# A minibinder against a methylated-DNA methyltransferase

The target was methylated-DNA--[protein]-cysteine S-methyltransferase from Desulfuromonas thiophila: MRTAGPLPPLWWGQCVAPCWPDLQLTLAGSATQLLLLDLQPRQRAAALARLQPFARRHRLQLQPTPETRLQPWLQRLFARFPEPPRQVCWLALGTAFQRRVWQALQEIPPGQTRSYGQLAAAIGQPTACRAVARALAANPLLWLQPCHRIVPATGGLGGFRAGSTIKRQLLVQEGWIDDITARFGC

The starting design was a 63-residue minibinder: SDVTEEEKEEVAYRLRGLLQGARESDGPPDEEDKELLYEAIEILENEPEYSALVEEAREYLAQ

The two are predicted to dock like this:
Amino acid sequence: MRTAGPLPPLWWGQCVAPCWPDLQLTLAGSATQLLLLDLQPRQRAAALARLQPFARRHRLQLQPTPETRLQPWLQRLFARFPEPPRQVCWLALGTAFQRRVWQALQEIPPGQTRSYGQLAAAIGQPTACRAVARALAANPLLWLQPCHRIVPATGGLGGFRAGSTIKRQLLVQEGWIDDITARFGC
Amino acid sequence: SDVTEEEKEEVAYRLRGLLQGARESDGPPDEEDKELLYEAIEILENEPEYSALVEEAREYLAQ
């Protein structure tokens, strides 16, 4: 029987953002830093598939938290919506190479995209596109580390954990103009 | 035991990313690539909806 004890050092929870009713968020973190931000369409359970392996990989003991405890995080994440969030602290757990890739993502201005090759060149390793792709797939903090701004050099949107519809929505909200819109104007 | 639908979706997402990166950089898979390729094939090979993806993974692994 659990009676009393210290609060767990780390938490996780799921919620739906009011401004994104079709989107479910999975969050994990400490009192001061997010460690995981995953996005998924509301009807899917895929976010939990990321949570357990993430916790195991980094040897984290995550305890569920009530949705009401998430409200301050949601307010910070969406304070500038539809603009990208700026008032959220995070810690991106990963290898040194992964962190270099994720830091380079943050140099891509909102509304712009880069190819895998352009990102590899930006970190000084222009032949490392596959390793870059692996690091992008391992991104623990969707939206905050903007892997959605990476698209294939050959065109199209490529992959995104939350699906292509949400990837497009994130890009358009940041001022991106897709090929159809650019070709035919407004 | 059995792999969940969520685990299949996660490994497929990782595999698609790897294959997209491979299209932008020539060269055979390195050891980390092979680890993902073998993992993804093992998890997805008996799933009809992933058959084309598994085929692409096998072709890349054979390089």
């Amino acid at each position: 029987m659990r009676t009393a004890g210290p609060l767990p050092p780390l938490w996780w929870g799921q919620c739906v953002a009011p401004c994104w009713p079709d989107l479910q968020l999975t969050l994990a973190g400490s009192a001061t830093q997010l460690l995981l931000l995953d996005l998924q369409p509301r009807q899917r359970a895929a976010a939990l598939a990321r949570l357990q392996p993430f916790a195991r990989r980094h040897r984290l003991q995550l305890q569920p938290t009530p949705e009401t405890r998430l409200q301050p995080w949601l307010q910070r994440l969406f304070a500038r919506f539809p603009e990208p969030p700026r008032q959220v602290c995070w810690l991106a757990l990963g290898t040194a190479f992964q962190r270099r890739v994720w830091q380079a993502l943050q140099e891509i201005p909102p509304g712009q995209t880069r190819s895998y090759g352009q990102l590899a060149a930006a970190i000084g390793q222009p032949t490392a596109c596959r390793a870059v792709a692996r690091a992008l797939a391992a991104n623990p903090l969707l939206w905050l580390q903007p892997c959605h701004r990476i698209v294939p050099a050959t065109g199209g949107l490529g992959g995104f954990r939350a699906g292509s519809t949400i990837k497009r929505q994130l890009l358009v909200q940041e001022g991106w103009i897709d090929d159809i819109t650019a070709r035919f104007g407004c | 035991s059995d792999v969940t639908e969520e685990e299949k979706e996660e490994v497929a997402y990782r595999l698609r990313g790897l294959l997209q990166g491979a299209r932008e950089s020539d060269g055979p898979p390195d050891e980390e690539d092979k680890e993902l390729l073998y993992e993804a094939i093992e998890i997805l090979e008996n799933e009809p909806e992933y058959s084309a993806l598994v085929e692409e993974a096998r072709e890349y692994l054979a390089q």

The site on the target combined exposed arginines, including Arg44, Arg130, Arg134 and Arg161, with a less charged region around Tyr116, Cys129 and Pro152. The binder laid its first helix across this surface, while the following loop and the other two helices gathered around target Arg130 and Arg134. All structures and binding outcomes here were computed, not measured.

Each trial altered the best design so far, called the parent, and was compared with it.

## The first helix and the adjoining loop

Trial 1 combined Y13Q and D30E, and the predicted interface was far worse than the parent's. Binder Tyr13 had rested against target Ala137, Gly159, Phe160 and Arg161, while Asp30 in the binder's loop had formed a salt bridge with target Arg134. The variant could not be placed reliably, so its new contacts were unknown. Losing the aromatic ring seemed the likelier cause, since D30E preserved the charge, but the trial did not separate the two.

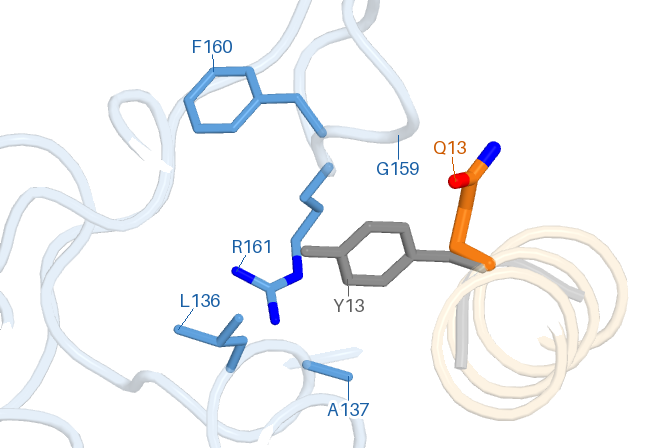
Y13Q overlaid on the parent's pose, with the old side chain gray, the new one orange, and target residues including Ala137, Phe160 and Arg161 blue. Only one of the repeated predictions is pictured each time, with dashes for its possible hydrogen bonds; some don't hold up in repeat predictions, and the text doesn't count them.

In trial 2, E24Y was predicted to weaken binding greatly. Binder Glu24, at the end of the first helix, had hydrogen-bonded to the backbone of target Tyr116, Gly117 and Ala153. A carboxylate can accept bonds from several backbone amides at once, an arrangement that a bulky tyrosine probably could not reproduce. No dependable model of the complex emerged.

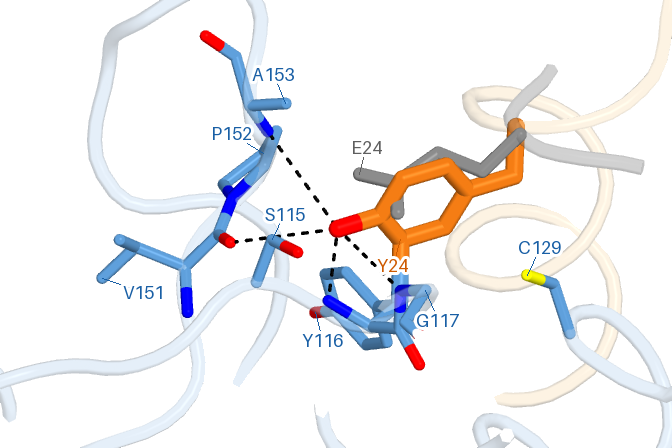
E24Y beside target Tyr116, Gly117, Cys129 and Ala153.

When trial 3 introduced R14K, E24N and D30E, predicted binding fell sharply. Binder Arg14 had touched target Ala137, and both its replacement and that of Asp30 conserved charge. Asparagine at position 24, shorter than glutamate and neutral, may have failed to reach the target backbone, although the variant's position was too uncertain to check this.

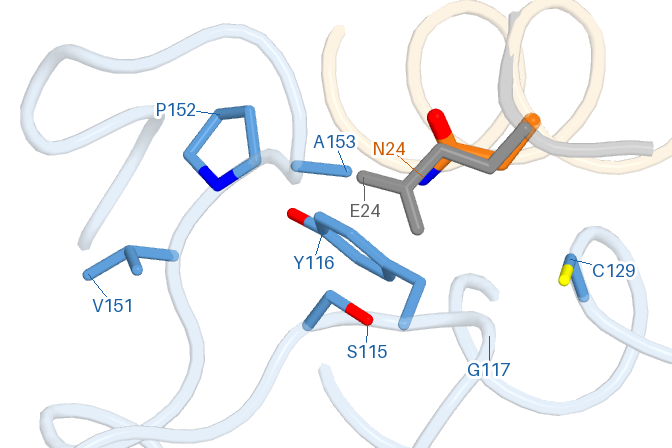
E24N superimposed on the parent's pose, near target Tyr116, Gly117 and Ala153.

The S25Y variant of trial 4 seemed, by computation, to bind less strongly than the parent. Ser25 in the binder's loop had hydrogen-bonded to the backbone of target Thr127 and lain against Cys129. The tyrosine's contacts remained unresolved, but this close approach plausibly suited a small side chain.

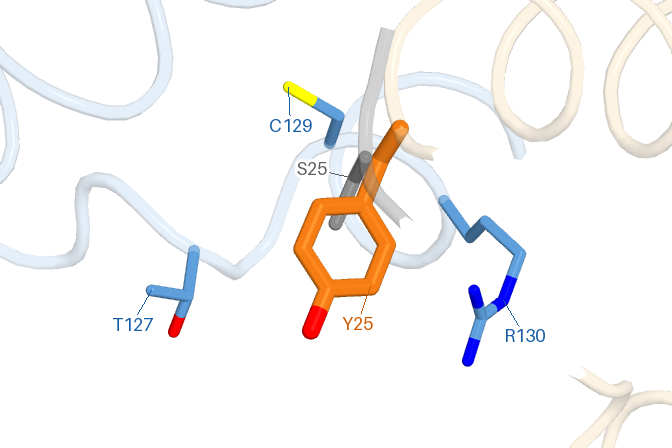
S25Y with target Thr127, Cys129 and Arg130.

With Y13L in trial 5, the complex was expected to be far less stable, and the binder found no convincing placement. Leucine kept hydrophobic character where binder Tyr13 had met target Ala137 and the Gly159 to Arg161 loop. Because this change came alone, it suggested that the surface needed something more specific, probably tyrosine's reach and flat ring.

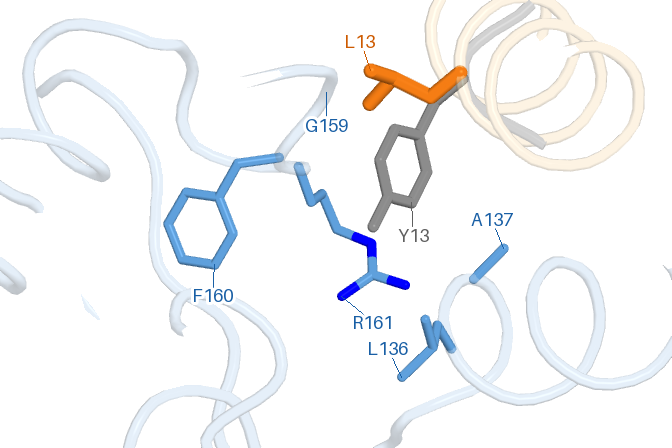
Y13L laid onto the parent's pose, beside target Ala137, Gly159, Phe160 and Arg161.

## Acidic side chains and the target's arginines

Trial 6 paired E10D with D33L, giving a modelled interface much poorer than the parent's. Binder Glu10 had formed salt bridges with target Arg50 and Arg161, and Asp33 in the binder's second helix had bridged target Arg130 and Arg134. One change shortened an acid and the other removed one. Leaving the latter two arginines without their shared partner may have been costly, but there was no trustworthy structure to show it.

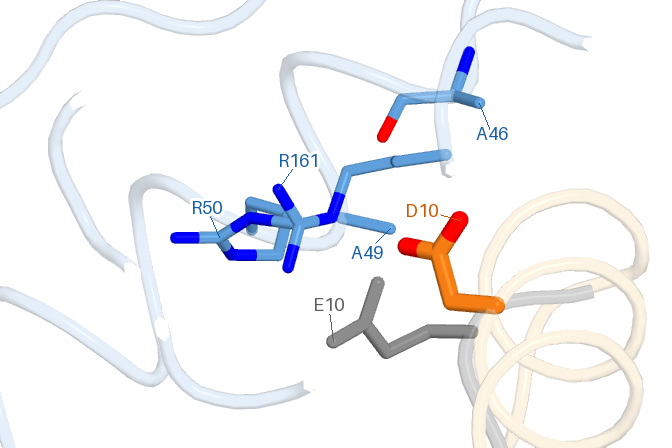
E10D overlaid on the parent's pose, near target Arg50 and Arg161.

In trial 7, E6K, E10N and D33V together greatly weakened predicted binding and left the binder's orientation uncertain. Binder Glu6 had only grazed target Ala45, Ala46 and Ala49, whereas binder Glu10 and Asp33 had paired with arginines. Removing three acids and adding a lysine probably made a poor match for this positive surface, though no single change could be blamed.

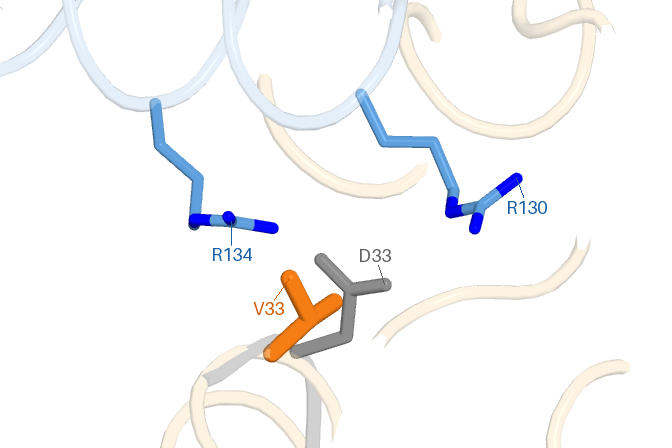
D33V placed on the parent's pose, with target Arg130 and Arg134.

When trial 8 introduced E6K, E7T and S25D, computed binding became far weaker, with no clear bound arrangement. Binder Glu6 and Glu7 had made only glancing contact near target Ala49. The loss might have reflected less negative charge there, a poor fit of aspartate where binder Ser25 had met target Thr127 and Cys129, or both.

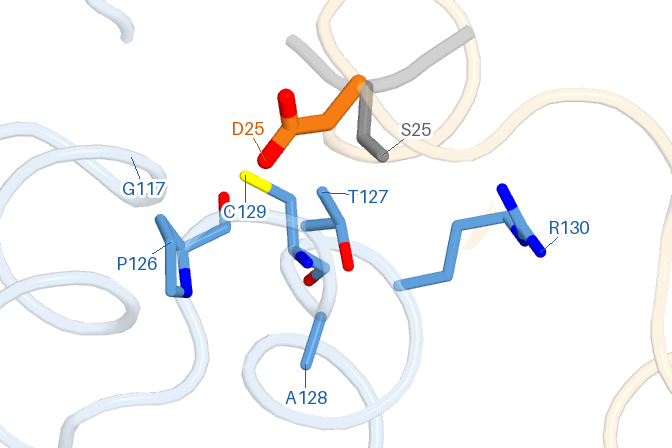
S25D superimposed on the parent's pose, near target Thr127, Cys129 and Arg130.

The variant of trial 9, carrying E9F, S25R and P29E, appeared in the prediction to bind less strongly than the parent. Phenylalanine could not preserve the salt bridge from binder Glu9 to target Arg44, and arginine again put bulk at position 25. Binder Pro29 had scarcely met target Arg130, but might have stiffened the loop. Without a reliable placement, these possibilities could not be distinguished.

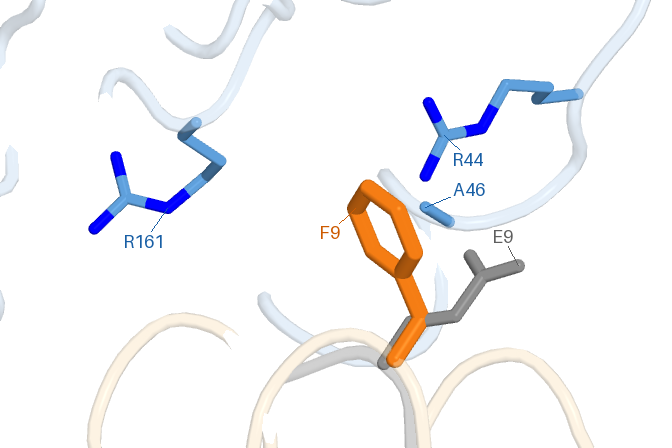
E9F laid onto the parent's pose, beside target Arg44, Ala46 and Arg161.

With E6D, E24D and D33N in trial 10, the modelled complex was far less stable and its geometry uncertain. All three changes were chemically mild. However, aspartate at binder position 24 shortened the reach toward the backbone of target Tyr116, Gly117 and Ala153, while asparagine at 33 removed the charge facing target Arg130 and Arg134. Either could have mattered. The starting design remained the parent.

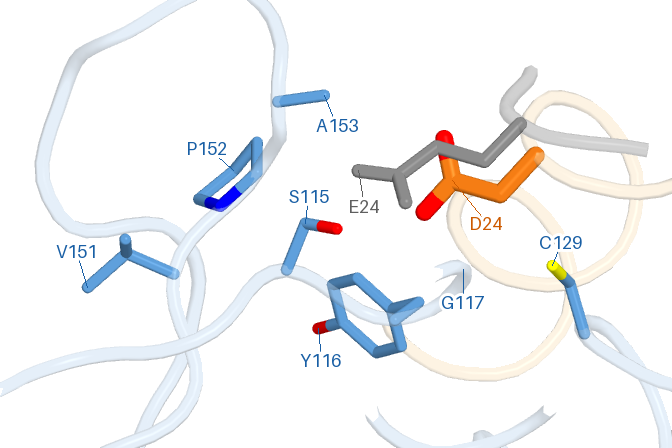
E24D overlaid on the parent's pose, with target Tyr116, Gly117 and Ala153.

## The surface around target Tyr116

Trial 11 made the single change Q20E, and the predicted interface was far better than the parent's. Gln20 in the binder's first helix had simply rested against target Tyr116 and Pro152. Glu20 kept those contacts, reached target Gly158, and hydrogen-bonded to Tyr116 and the backbone of Gly159. Binder Glu24 also gained a hydrogen bond to target Ser115. Glutamate has nearly the same shape as glutamine, so the benefit probably came from its charge and stronger acceptance of hydrogen bonds. Q20E was carried forward.

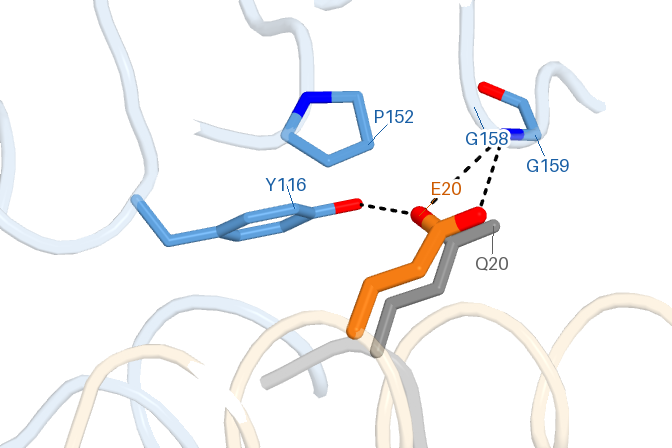
Q20E with target Tyr116, Pro152, Gly158 and Gly159.

In trial 12, E6Q and L18D were predicted to weaken binding severely, and no credible complex was obtained. Binder Glu6 had lain at the margin near target Arg44, while binder Leu18 had leaned on target Arg130. An acid beside arginine might look attractive, but arginine also has a hydrocarbon stem, which leucine may have covered better than aspartate could. The effect of E6Q was not isolated.

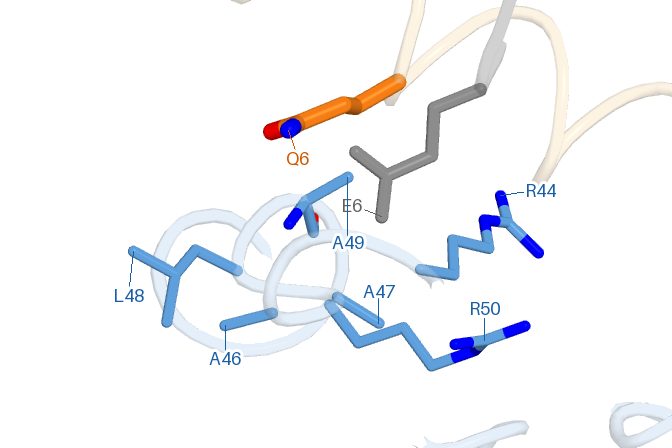
E6Q near target Arg44, Ala47 and Ala49.

When trial 13 introduced E24R, expected binding dropped steeply, leaving no well-defined placement. Binder Glu24 had been bonded to target Ser115 and the backbone of Tyr116, Gly117 and Ala153. Arginine is longer, positive and a hydrogen-bond donor, so it probably conflicted with a site suited to an acceptor.

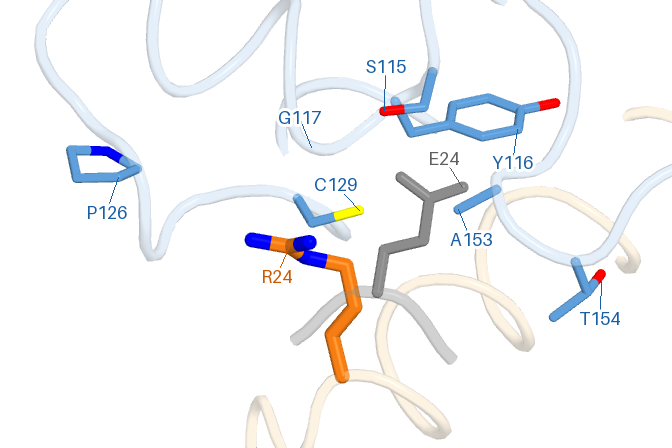
E24R beside target Ser115, Tyr116, Gly117 and Ala153.

The variant of trial 14, with L18I, G21A and A22S, seemed in the model to bind more strongly than the parent. Binder Gly21 had hardly reached the target, whereas Ala21 fitted against target Tyr116, Cys129 and Arg130. Binder Ile18 touched target Arg134 as well as Arg130, and binder Ser22 kept alanine's contact with Arg130. Closer packing, perhaps helped by alanine's preference for helices, was a plausible explanation. All three changes passed into the new parent.

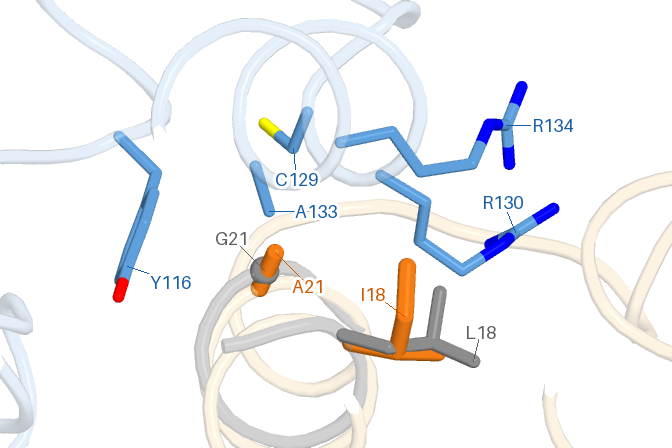
G21A and L18I with target Tyr116, Cys129, Arg130, Ala133 and Arg134.

With G17R and E20D in trial 15, the complex was predicted to be more stable. Binder Gly17 had only brushed target Tyr116 and Ala133. Arg17 lay against target Tyr116 and Leu136, hydrogen-bonding to Tyr116 and the backbone of Cys147, Ile150 and Gly159, although it approached the like charge of Lys167. The shorter binder Asp20 still touched target Tyr116 and Pro152 but lost the bond to Tyr116 and the contact with Gly158.

Elsewhere, binder Ile18 and Ala21 lost their packing with target Arg130, and binder Asp30 lost its bridge to target Arg134. The arginine's new network may have outweighed these costs, but neither change was tried alone. Both were kept.

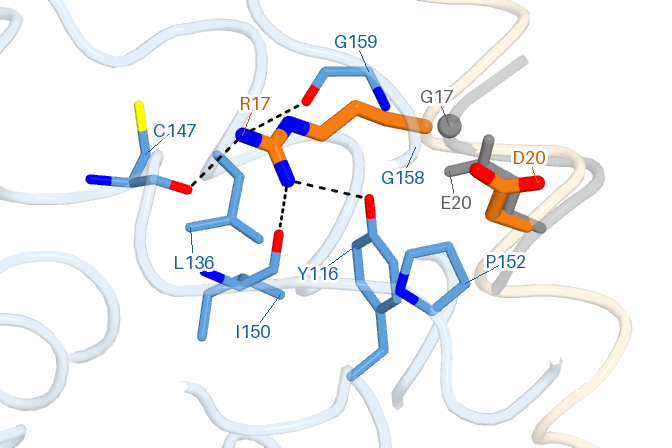
G17R and E20D among target Tyr116, Leu136, Cys147, Ile150, Pro152 and Gly159.

## The two ends of the interface

Trial 16 combined E6Y, S22W and P28D, and the computed interface was worse than the parent's. Binder Glu6, which by then formed a salt bridge with target Arg44, gave way to a tyrosine lying against target Ala49 and Arg50. Binder Trp22 touched target Arg130 just as serine had. The backbone of binder Pro28 had hydrogen-bonded to that arginine, but Asp28 only skimmed it. Binder Glu7 and Tyr60 also lost packing with target Ala49 and Arg130, respectively. The added bulk apparently did not repay the lost polar contacts.

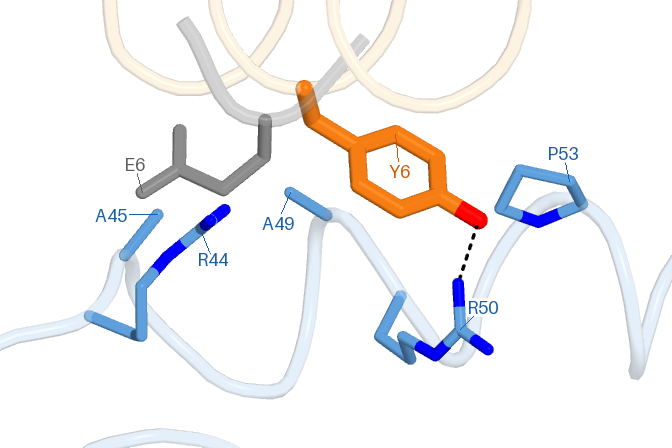
E6Y near target Arg44, Ala49 and Arg50.

In trial 17, E6A, E24Q and D33A greatly weakened modelled binding, and the new contacts could not be established. The alanines removed the acids that had paired with target Arg44, Arg130 and Arg134. Glutamine preserved the length of binder Glu24 but exchanged an accepting oxygen for a donor group, probably a poor fit near the target's backbone amides. The share of each change remained unknown.

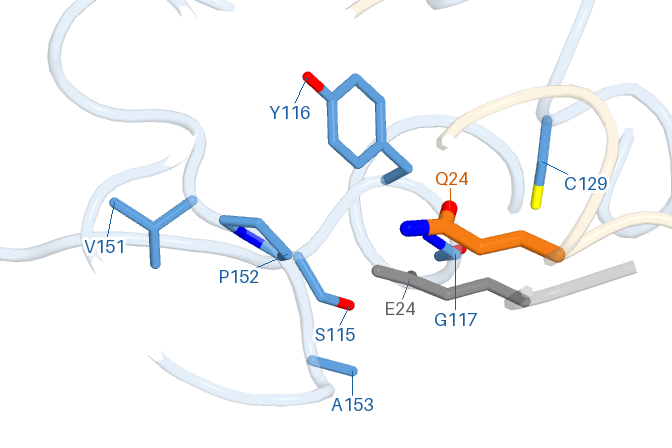
E24Q superimposed on the parent's pose, beside target Ser115, Tyr116, Gly117 and Ala153.

When trial 18 introduced E10F, R23K and G27D, predicted binding improved. In the binder's loop, Asp27 made a backbone hydrogen bond to target Arg130, which Gly27 had only grazed. Binder Lys23 kept arginine's contact with target Thr154. Binder Phe10 gave up glutamate's contact with target Arg50 and salt bridge with Arg161, making only faint contact with Ala137 and Arg161.

Binder Glu6 settled against target Ala46 and Ala49, and binder Ile18 regained target Arg130. Meanwhile, binder Glu7 and Asp20 lost packing with target Ala49 and Tyr116, respectively, and binder Arg17 lost its bond to target Ile150. These mixed shifts did not clearly explain the gain. All three changes were retained.

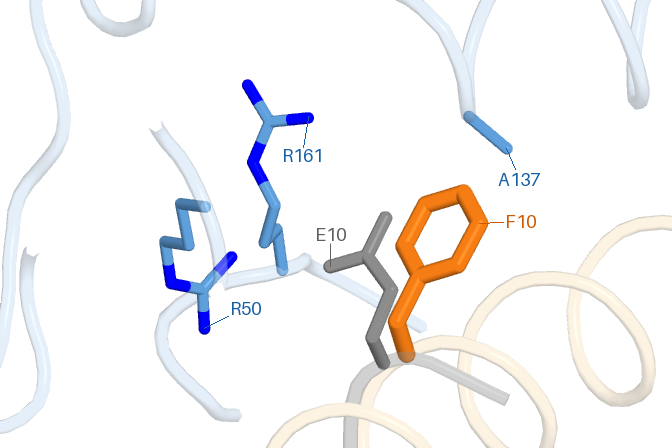
E10F with target Arg50, Ala137 and Arg161.

## The whole interface

The design from trial 18 was the best overall, with a confidently modelled interface and predicted binding far better than at the start: SDVTEEEKEFVAYRLRRILDASKESDDPPDEEDKELLYEAIEILENEPEYSALVEEAREYLAQ

It differed from the starting design by E10F, G17R, L18I, Q20D, G21A, A22S, R23K and G27D.

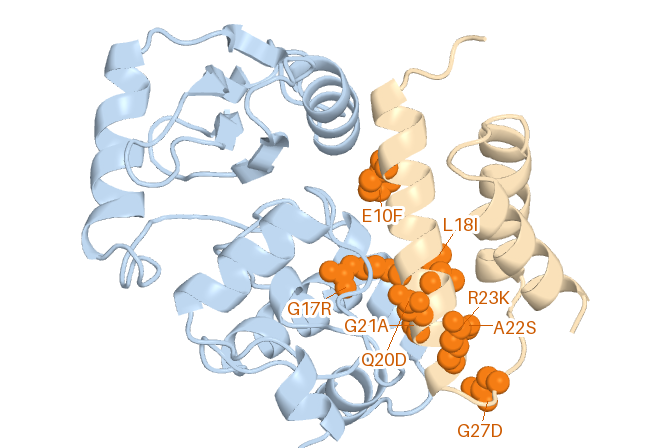
The final complex, with the target pale blue, the binder pale orange, and side chains that differ from the start as orange spheres.

The predictions favored a first helix anchored by binder Tyr13, against the target's Gly159 to Arg161 loop, and binder Glu24, bonded to target Ser115 and the nearby backbone. Between these anchors, they favored a long hydrogen-bond donor, arginine, at 17, a branched hydrophobic residue at 18 and alanine at 21, each supported only by combined changes. Position 20 suited an acid: glutamate gave a large predicted gain alone, and aspartate served alongside Arg17.

Around the target's arginines, the favored design kept binder Glu6 and Glu9 facing target Arg44, and binder Glu32 and Asp33 facing the target's Arg130 and Arg134 patch. The binder's backbone at 27 and 28, together with its Tyr60, hydrogen-bonded to target Arg130. Not every salt bridge was needed, since those from binder positions 10 and 30 disappeared in improved designs.

The predictions argued most clearly against replacing binder Tyr13 or Glu24, and also against enlarging Ser25. From combined changes, they cautioned against neutralizing binder Asp33, putting an acid at 18 or disturbing the loop at Pro28.